# Substitutions in a minibinder for a Bacillota minor capsid protein

The target is a minor capsid protein from Bacillota, or possibly one domain of it.

Target sequence: MDLIDRLCEALNTVPDLPTRVRIGYMQADDSIGLYPLPGSSVIDQDWAGNQTKRINYEIAIRTKDQELANDSLWKISNFLEQLNDIESKNDSFQFDEIEQTGLPSVSEQDTQGYSVYMLDFFVDVVTNIKK

Starting binder sequence: MEELFEIHQNLAEEVQELYDEYEDDEDVIELLAMNNVVMKAVMFPEKASEKSVEELENAIEVFSENGFDVEELERVLELIEEVVERKRRRQ

Predicted structure:
């Protein structure tokens, strides 16, 4: 299922982010990472073998610049809220819904002045066990 | 000392190589999720809690079961265990 790749590509269309969004990786300087989280589950299944899966994700923004982080989170939050479709390139899923799962959290500054700002959300997709 | 951050970067590079080769594999997706646990442990060690210790222990088990060298992660675990113990003694 190529969902995380398509999601990362979509996020990289958001204008004026300080860095590219990367999957599962944070740099020592300013960076934005997209991570899957534990706890993904099947939340529905129909009589035809279609399963709705809830996939949990986190976006992490590492920076010294709190205003830049807040602006970037705002842009990403608005983008995710308006996102109506994510299309698989290999027919491994059908997009259903996306929803943010709480308020952004932020770490305290490290010894170099960096903080990490985190936004959690889920994506619901439909898959078919026959495919 | 930025040694802890390098632990995450090196591990993340190894997981990315597996992801590039075996994307869609559930074991590789789980490794990416465990990378998030490691990232938090190395970037926020002073925020460690009992839950953080449990999450990192689980991540170490997952990485070990998948053939990764976990020696450096065990050092990170020792460091966050010390943070949690220090906090308990100050309360």
């Amino acid at each position: 299922m190529d969902l995380i790749d398509r999601l990362c590509e979509a996020l990289n269309t958001v204008p004026d982010l300080p860095t590219r969004v990367r999957i599962g990786y944070m740099q020592a300087d300013d960076s934005i990472g997209l991570y899957p989280l534990p706890g993904s589950s099947v939340i529905d299944q129909d009589w035809a073998g279609n399963q709705t899966k809830r996939i949990n994700y986190e976006i992490a923004i590492r920076t010294k610049d709190q205003e830049l982080a807040n602006d970037s989170l705002w842009k990403i939050s608005n983008f995710l809220e308006q996102l109506n479709d994510i299309e698989s390139k290999n027919d491994s899923f059908q997009f259903d819904e996306i929803e943010q799962t709480g308020l952004p959290s932020v770490s305290e500054q490290d010894t170099q002045g960096y903080s990490v700002y985190m936004l959690d959300f889920f994506v619901d997709v439909v898959t078919n066990i026959k495919k | 000392m930025e040694e802890l951050f390098e632990i995450h970067q090196n591990l993340a590079e190894e997981v990315q190589e597996l992801y590039d080769e075996y994307e869609d594999d559930e074991d590789v997706i789980e490794l990416l999720a465990m990378n998030n646990v490691v990232m938090k442990a190395v970037m926020f060690p002073e925020k460690a809690s009992e839950k953080s210790v449990e999450e990192l222990e689980n991540a170490i088990e997952v990485f070990s079961e998948n053939g990764f060298d976990v020696e450096e992660l065990e050092r990170v675990l020792e460091l966050i265990e010390e943070v949690v113990e220090r906090k308990r003694r100050r309360q």

All structures and binding changes described here are computed predictions, not measurements.

## 1. Binder His8, Asp24 and Val42

This design changes histidine 8 to tyrosine, aspartate 24 to serine and valine 42 to alanine. His8, on the first helix, packs against and hydrogen-bonds to the target's Tyr35. Asp24, in a loop, rests on the target's Met1 and bonds to the backbone of Met1 and Asp2. Val42, on the second helix, makes no lasting contact.

The predicted verdict is essentially unchanged binding, so the starting design stays. Tyr8 bonds to the target's Tyr35 and the backbone of Gly24 and Met26, Ser24 keeps only the Met1 contacts, and Ala42 adds none. Gains and losses may cancel.

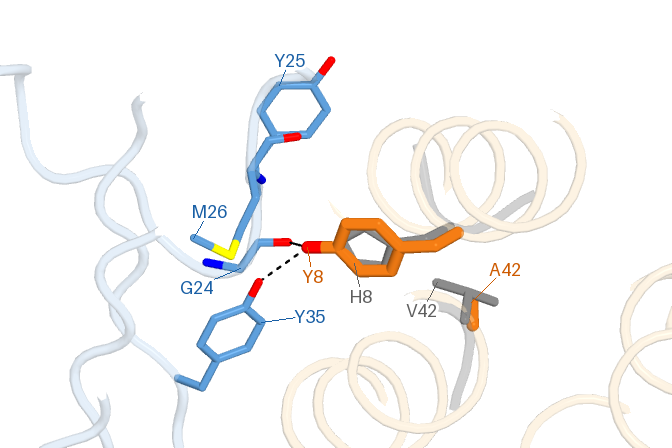
Histidine 8 to tyrosine and valine 42 to alanine, with old side chains gray, new ones orange, and the target's Gly24, Tyr25, Met26 and Tyr35 blue. These views use one predicted model apiece and draw its polar contacts as dashes; the text follows the consensus of the predictions, so the two can differ.

## 2. Binder Asn36

The substitution is asparagine 36 to isoleucine. From the second helix, Asn36 packs against the target's Tyr35 and Leu37 and hydrogen-bonds to Glu58.

The model suggests lower affinity than before, and the change is dropped. Ile36 keeps only the Tyr35 contact. Elsewhere, His8 loses its bond to the target's Tyr35, and Leu32 its contact with the target's Ile23. Isoleucine's side chain cannot hydrogen-bond, and its branched shape probably unsettles the surrounding fit.

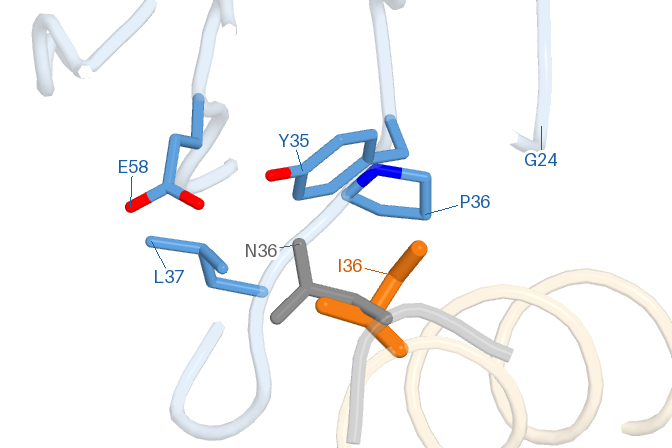
Asparagine 36 to isoleucine, with the target's Tyr35, Leu37 and Glu58.

## 3. Binder Phe5, Glu23 and Met34

Here the substitutions are phenylalanine 5 to threonine, glutamate 23 to aspartate and methionine 34 to leucine. Phe5, on the first helix, lies against the target's Met26, Gln27 and Ala28. The loop residue Glu23 sits near the target's similarly charged Asp5, and Met34 touches the target's Pro38.

This variant brings a large predicted affinity loss and is discarded. No reliable bound structure emerges. Losing the broad aromatic ring is a plausible cause, but the three effects cannot be separated.

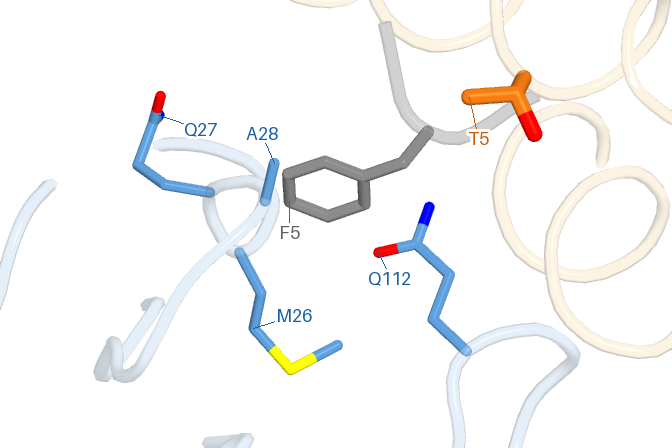
Phenylalanine 5 to threonine, with the target's Met26, Gln27 and Ala28.

## 4. Binder Glu13, Glu23 and Glu46

This design changes glutamate 13 to aspartate, glutamate 23 to glycine and glutamate 46 to glutamine. Glu13 grazes the target's Tyr25, Glu23 lies near the target's Asp5, and Glu46, in another loop, has no stable partner.

The verdict is improved predicted binding, and all three substitutions carry forward in the best design so far. Asp13 still grazes the target's Tyr25, Gly23 makes no persistent contact, and Gln46 brushes the target's Glu108. Removing two negative charges near acidic target residues may relieve repulsion, though no substitution can be credited individually.

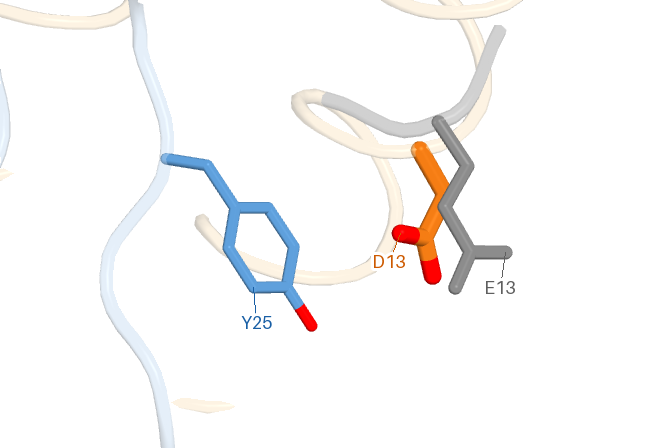
Glutamate 13 to aspartate, with the target's Tyr25.

## 5. Binder Phe5, Ala33 and Lys40

The substitutions are phenylalanine 5 to aspartate, alanine 33 to tryptophan and lysine 40 to tryptophan. In the best design so far, Phe5 contacts the target's Met26, Gln27 and Arg62. On the second helix, Ala33 nestles against the target's Pro36, Leu37 and Pro38, while Lys40 forms a salt bridge with the target's Glu58.

The model puts affinity far lower than before and cannot place the binder with confidence, so nothing is kept. Any of the changes could be responsible: one swaps a packing ring for a charge, one crowds a close fit, and one removes an ion pair.

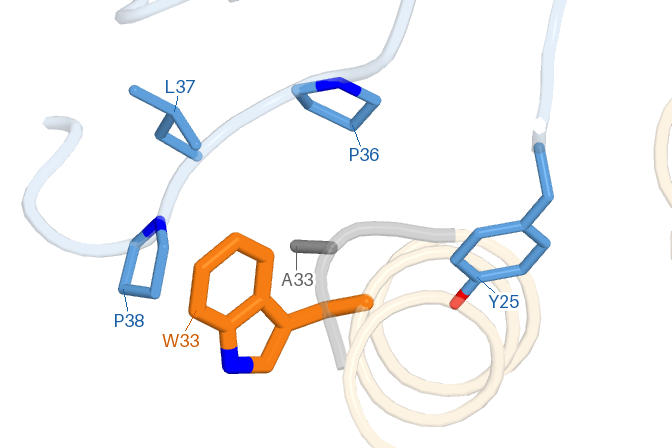
Alanine 33 to tryptophan, with the target's Pro36, Leu37 and Pro38.

## 6. Binder Phe5

The only substitution is phenylalanine 5 to proline, replacing the ring that rests on the target's Met26, Gln27 and Arg62.

The variant shows a large predicted loss of affinity and is set aside. It has no dependable binding position. Proline offers much less packing surface and lacks the backbone hydrogen that helices use for bonding, so both the contact and the helix may suffer.

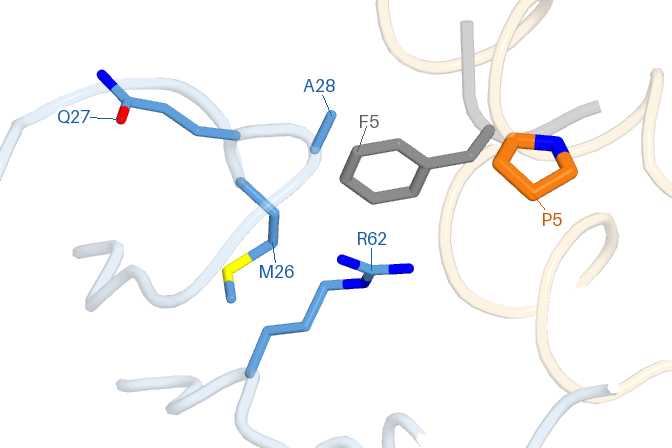
Phenylalanine 5 to proline, with the target's Met26, Gln27, Ala28 and Arg62.

## 7. Binder Glu2, Asn35 and Met43

This design changes glutamate 2 to asparagine, asparagine 35 to serine and methionine 43 to phenylalanine. Glu2 only skims the target's Gln112, Asn35 has no steady partner, and Met43, on the second helix, packs against the target's Arg62 and Val116.

The computed verdict is roughly unchanged binding, and the best design so far stands. Asn2 makes no lasting contact, Ser35 grazes the target's Tyr35, and Phe43 meets the target's Met26, Gln27 and Arg62. The binder's Gln9 and Met39 gain packing, but Phe5 loses its contact with the target's Met26, as does the hydrogen bond from Gln9. The interface seems to trade contacts without net benefit.

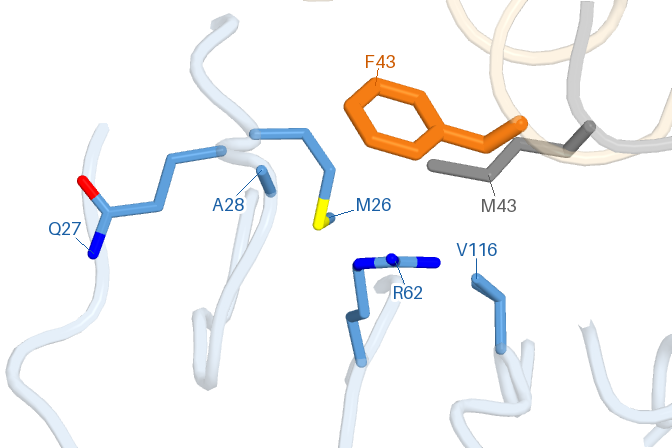
Methionine 43 to phenylalanine, with the target's Met26, Gln27, Arg62 and Val116.

## 8. Binder Glu2, His8 and Asn36

The substitutions are glutamate 2 to lysine, histidine 8 to tyrosine and asparagine 36 to glycine. Glu2 brushes the target's Gln112, His8 engages the target's Tyr35, and Asn36 contacts the target's Tyr35, Leu37 and Glu58.

The model suggests much lower affinity, so the design is dropped. Lys2 and Gly36 make no stable contacts, and Tyr8 bonds only to the target's Met26 backbone. The binder's Val37, Met39 and Lys40 gain packing while Phe5 and Leu32 lose some. Gly36 is the likeliest cause, since Tyr8 was tolerated in design 1 and replacing Asn36 alone hurt in design 2.

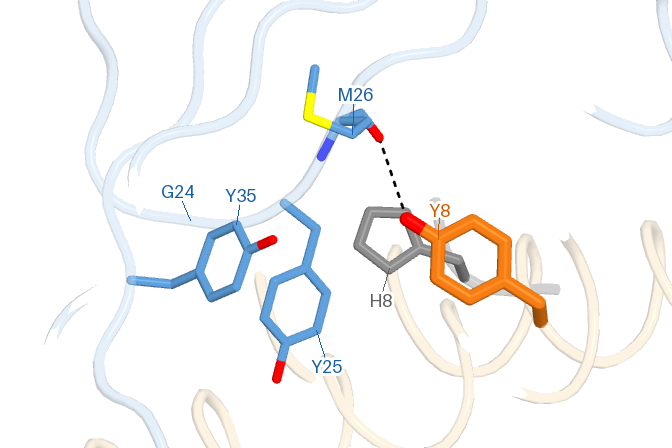
Histidine 8 to tyrosine, with the target's Gly24, Tyr25, Met26 and Tyr35.

## 9. Binder Gln9

The substitution is glutamine 9 to glycine. Gln9 reaches from the first helix to hydrogen-bond with the target's Met26 backbone.

This variant gives a predicted affinity loss and is not retained. Gly9 only grazes the target's Tyr25. The missing bond probably contributes, and glycine's flexibility may also weaken the helix.

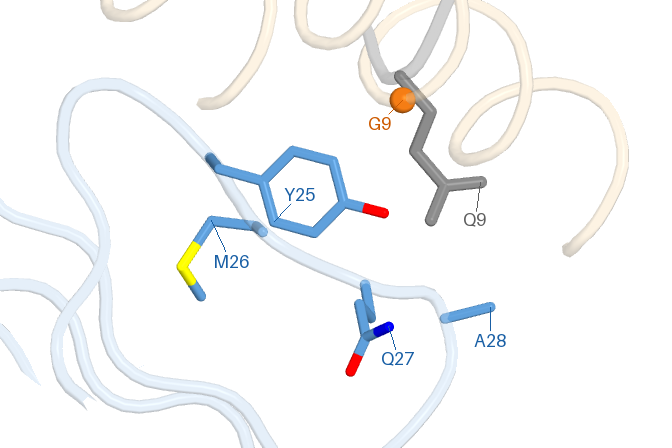
Glutamine 9 to glycine, with the target's Tyr25, Met26 and Gln27.

## 10. Binder Glu2, Asn36 and Lys40

This design changes glutamate 2 to aspartate, asparagine 36 to valine and lysine 40 to glutamate. Glu2 lightly touches the target's Gln112. Asn36 packs against the target's Tyr35 and Leu37 and, like Lys40, engages the target's Glu58.

The verdict is sharply reduced predicted binding, with no trustworthy complex, and the design is discarded. A likely explanation is that the target's Glu58 loses both partners and faces a negative charge instead.

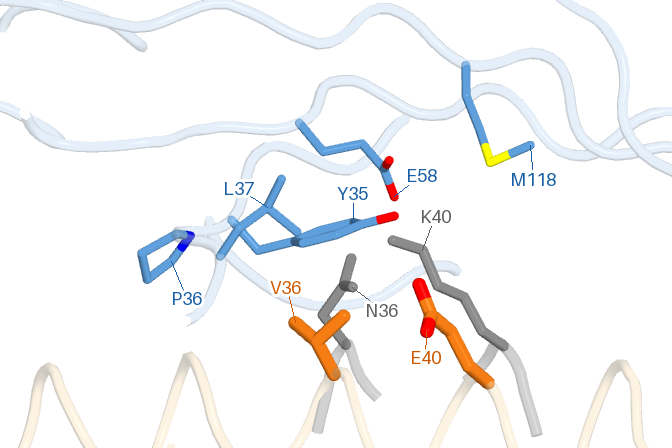
Asparagine 36 to valine and lysine 40 to glutamate, with the target's Tyr35, Leu37 and Glu58.

## 11. Binder Met43

The substitution is methionine 43 to arginine, at a residue that packs against the target's Arg62 and Val116.

The model predicts lower affinity than before, so methionine stays. Arg43 keeps only the Val116 contact. A positive charge probably suits this site poorly, with the target's own Arg62 so close.

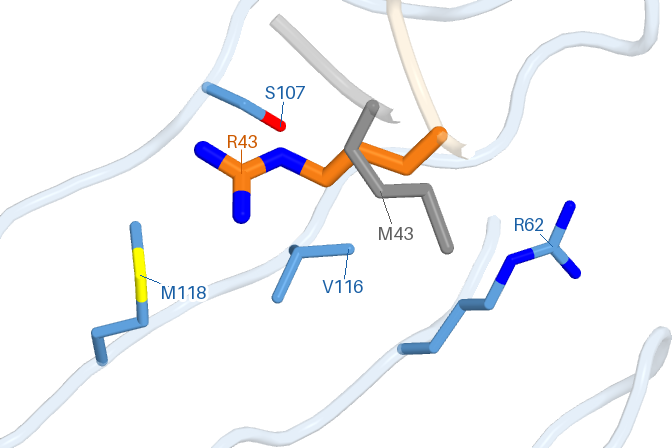
Methionine 43 to arginine, with the target's Arg62, Val116 and Met118.

## 12. Binder Gln9, Leu32 and Asn36

The substitutions are glutamine 9 to tryptophan, leucine 32 to tyrosine and asparagine 36 to glutamine. Gln9 bonds to the target's Met26 backbone. Leu32, on the second helix, rests against the target's Ile23 and Pro36, and Asn36 contacts the target's Tyr35, Leu37 and Glu58.

The variant has a large predicted affinity loss and is dropped. Its bound position is uncertain. All three side chains grow, so crowding is plausible, although none is tested alone.

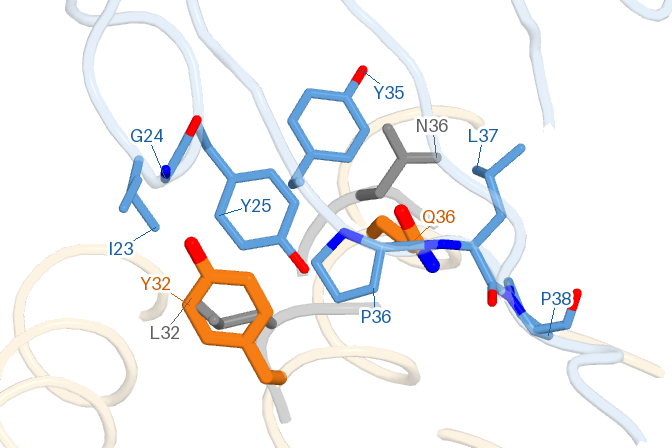
Leucine 32 to tyrosine and asparagine 36 to glutamine, with the target's Ile23, Tyr35, Pro36 and Leu37.

## 13. Binder Glu2, Ala33 and Met43

This design changes glutamate 2 to aspartate, alanine 33 to lysine and methionine 43 to lysine. Glu2 skims the target's Gln112, Ala33 fits against the target's Pro36, Leu37 and Pro38, and Met43 contacts the target's Arg62 and Val116.

The modelled verdict is greatly reduced binding, and nothing carries forward. No convincing complex forms. Lys43 may repeat the charge problem suggested by design 11, while Lys33 could be too long and polar for its snug site.

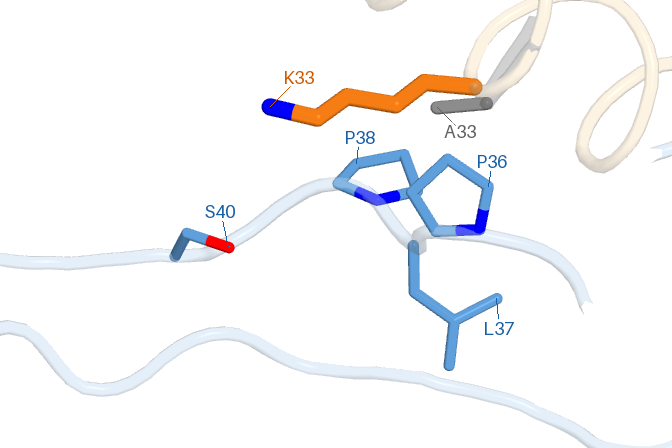
Alanine 33 to lysine, with the target's Pro36, Leu37 and Pro38.

## 14. Binder Phe5

The substitution is phenylalanine 5 to arginine, at the position touching the target's Met26, Gln27 and Arg62.

The model suggests far lower affinity and finds no reliable placement, so Phe5 remains. Arginine is large and favors helices, so size and helix stability seem insufficient here. The nonpolar ring probably matters, and the target's Arg62 may also repel the new charge.

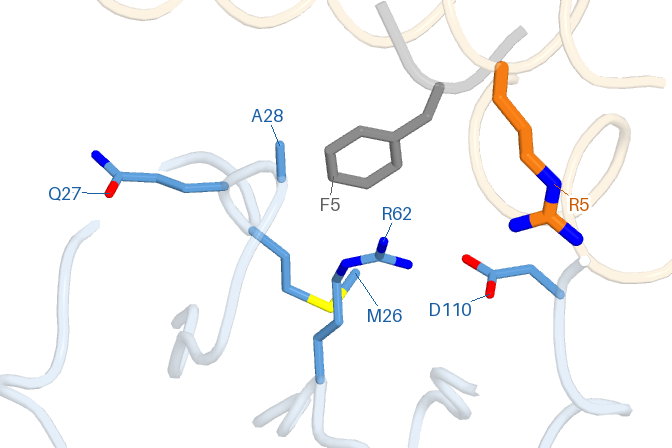
Phenylalanine 5 to arginine, with the target's Met26, Gln27 and Arg62.

## 15. Binder Glu2

The substitution is glutamate 2 to glutamine. Glu2, at the start of the first helix, makes marginal contact with the target's Gln112.

This variant has about the same predicted affinity and is not adopted. Gln2 has no consistent partner, while the binder's Met39 gains packing against the target's Tyr35. The charge at position 2 appears to contribute little.

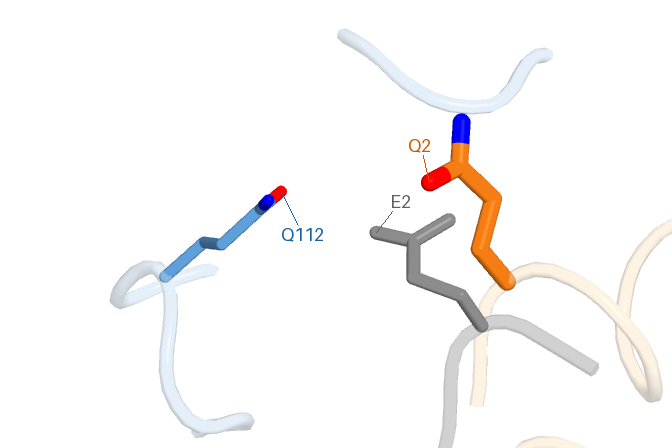
Glutamate 2 to glutamine, with the target's Gln112.

## 16. Binder Asp24

The substitution is aspartate 24 to serine. Asp24 rests on the target's Met1 and bonds to the backbone of Met1 and Asp2, but also lies near the target's negatively charged Asp5.

The verdict is improved predicted binding, making this the best design so far. Ser24 keeps the bond to the target's Met1 backbone and adds one to Asp5, apparently turning repulsion into attraction. Design 1 included this substitution without a gain, but it lacked the Asp5 bond, still had Glu23 and carried two other changes. The benefit may therefore depend on context.

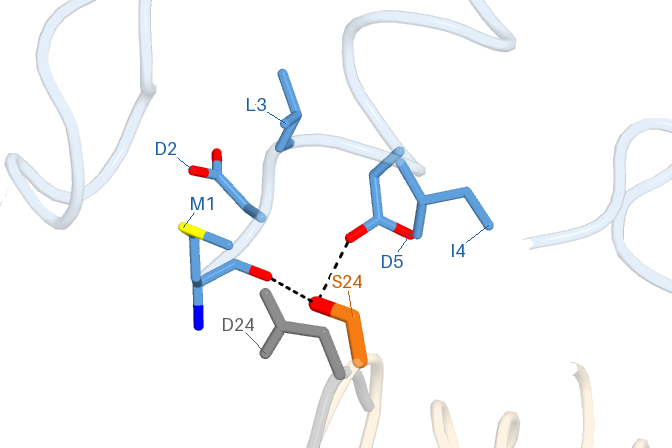
Aspartate 24 to serine, with the target's Met1, Asp2 and Asp5.

## The best design and what the target favors

The best design overall is design 16, which carries Asp13, Gly23, Ser24 and Gln46. Its interface is confidently modelled, and its predicted binding is far better than the starting design's.

Final binder sequence: MEELFEIHQNLADEVQELYDEYGSDEDVIELLAMNNVVMKAVMFPQKASEKSVEELENAIEVFSENGFDVEELERVLELIEEVVERKRRRQ

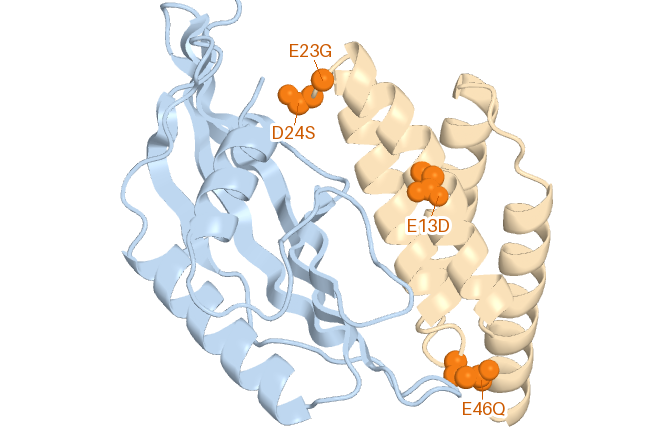
The whole final complex, with the target pale blue, the binder pale orange, and side chains that differ from the start as orange spheres.

On the first helix, the predictions favor phenylalanine at position 5, against the target's Met26, Gln27, Ala28 and Arg62, and glutamine at 9, bonding to the target's Met26 backbone. His8 engages the target's Tyr35, though tyrosine may serve there too. Position 2 seems to matter little.

On the second helix, they favor asparagine at 36 and an uncharged, nonpolar residue at 43. Leu32 and the small Ala33 fit around the target's Pro36, and Lys40 pairs with the target's Glu58, although these three were changed only in combinations. The binder's Tyr19, Ile29 and Phe44 also make contacts but remain untested.

The predicted gains come from the loops, where they accompany fewer negative charges near the target's acidic residues, most clearly with Ser24 beside the target's Asp5. The predictions argue against replacing Phe5 or Asn36 and against positive charge near the target's Arg62. More tentatively, they disfavor bulk at positions 32 and 33 and negative charge facing the target's Glu58.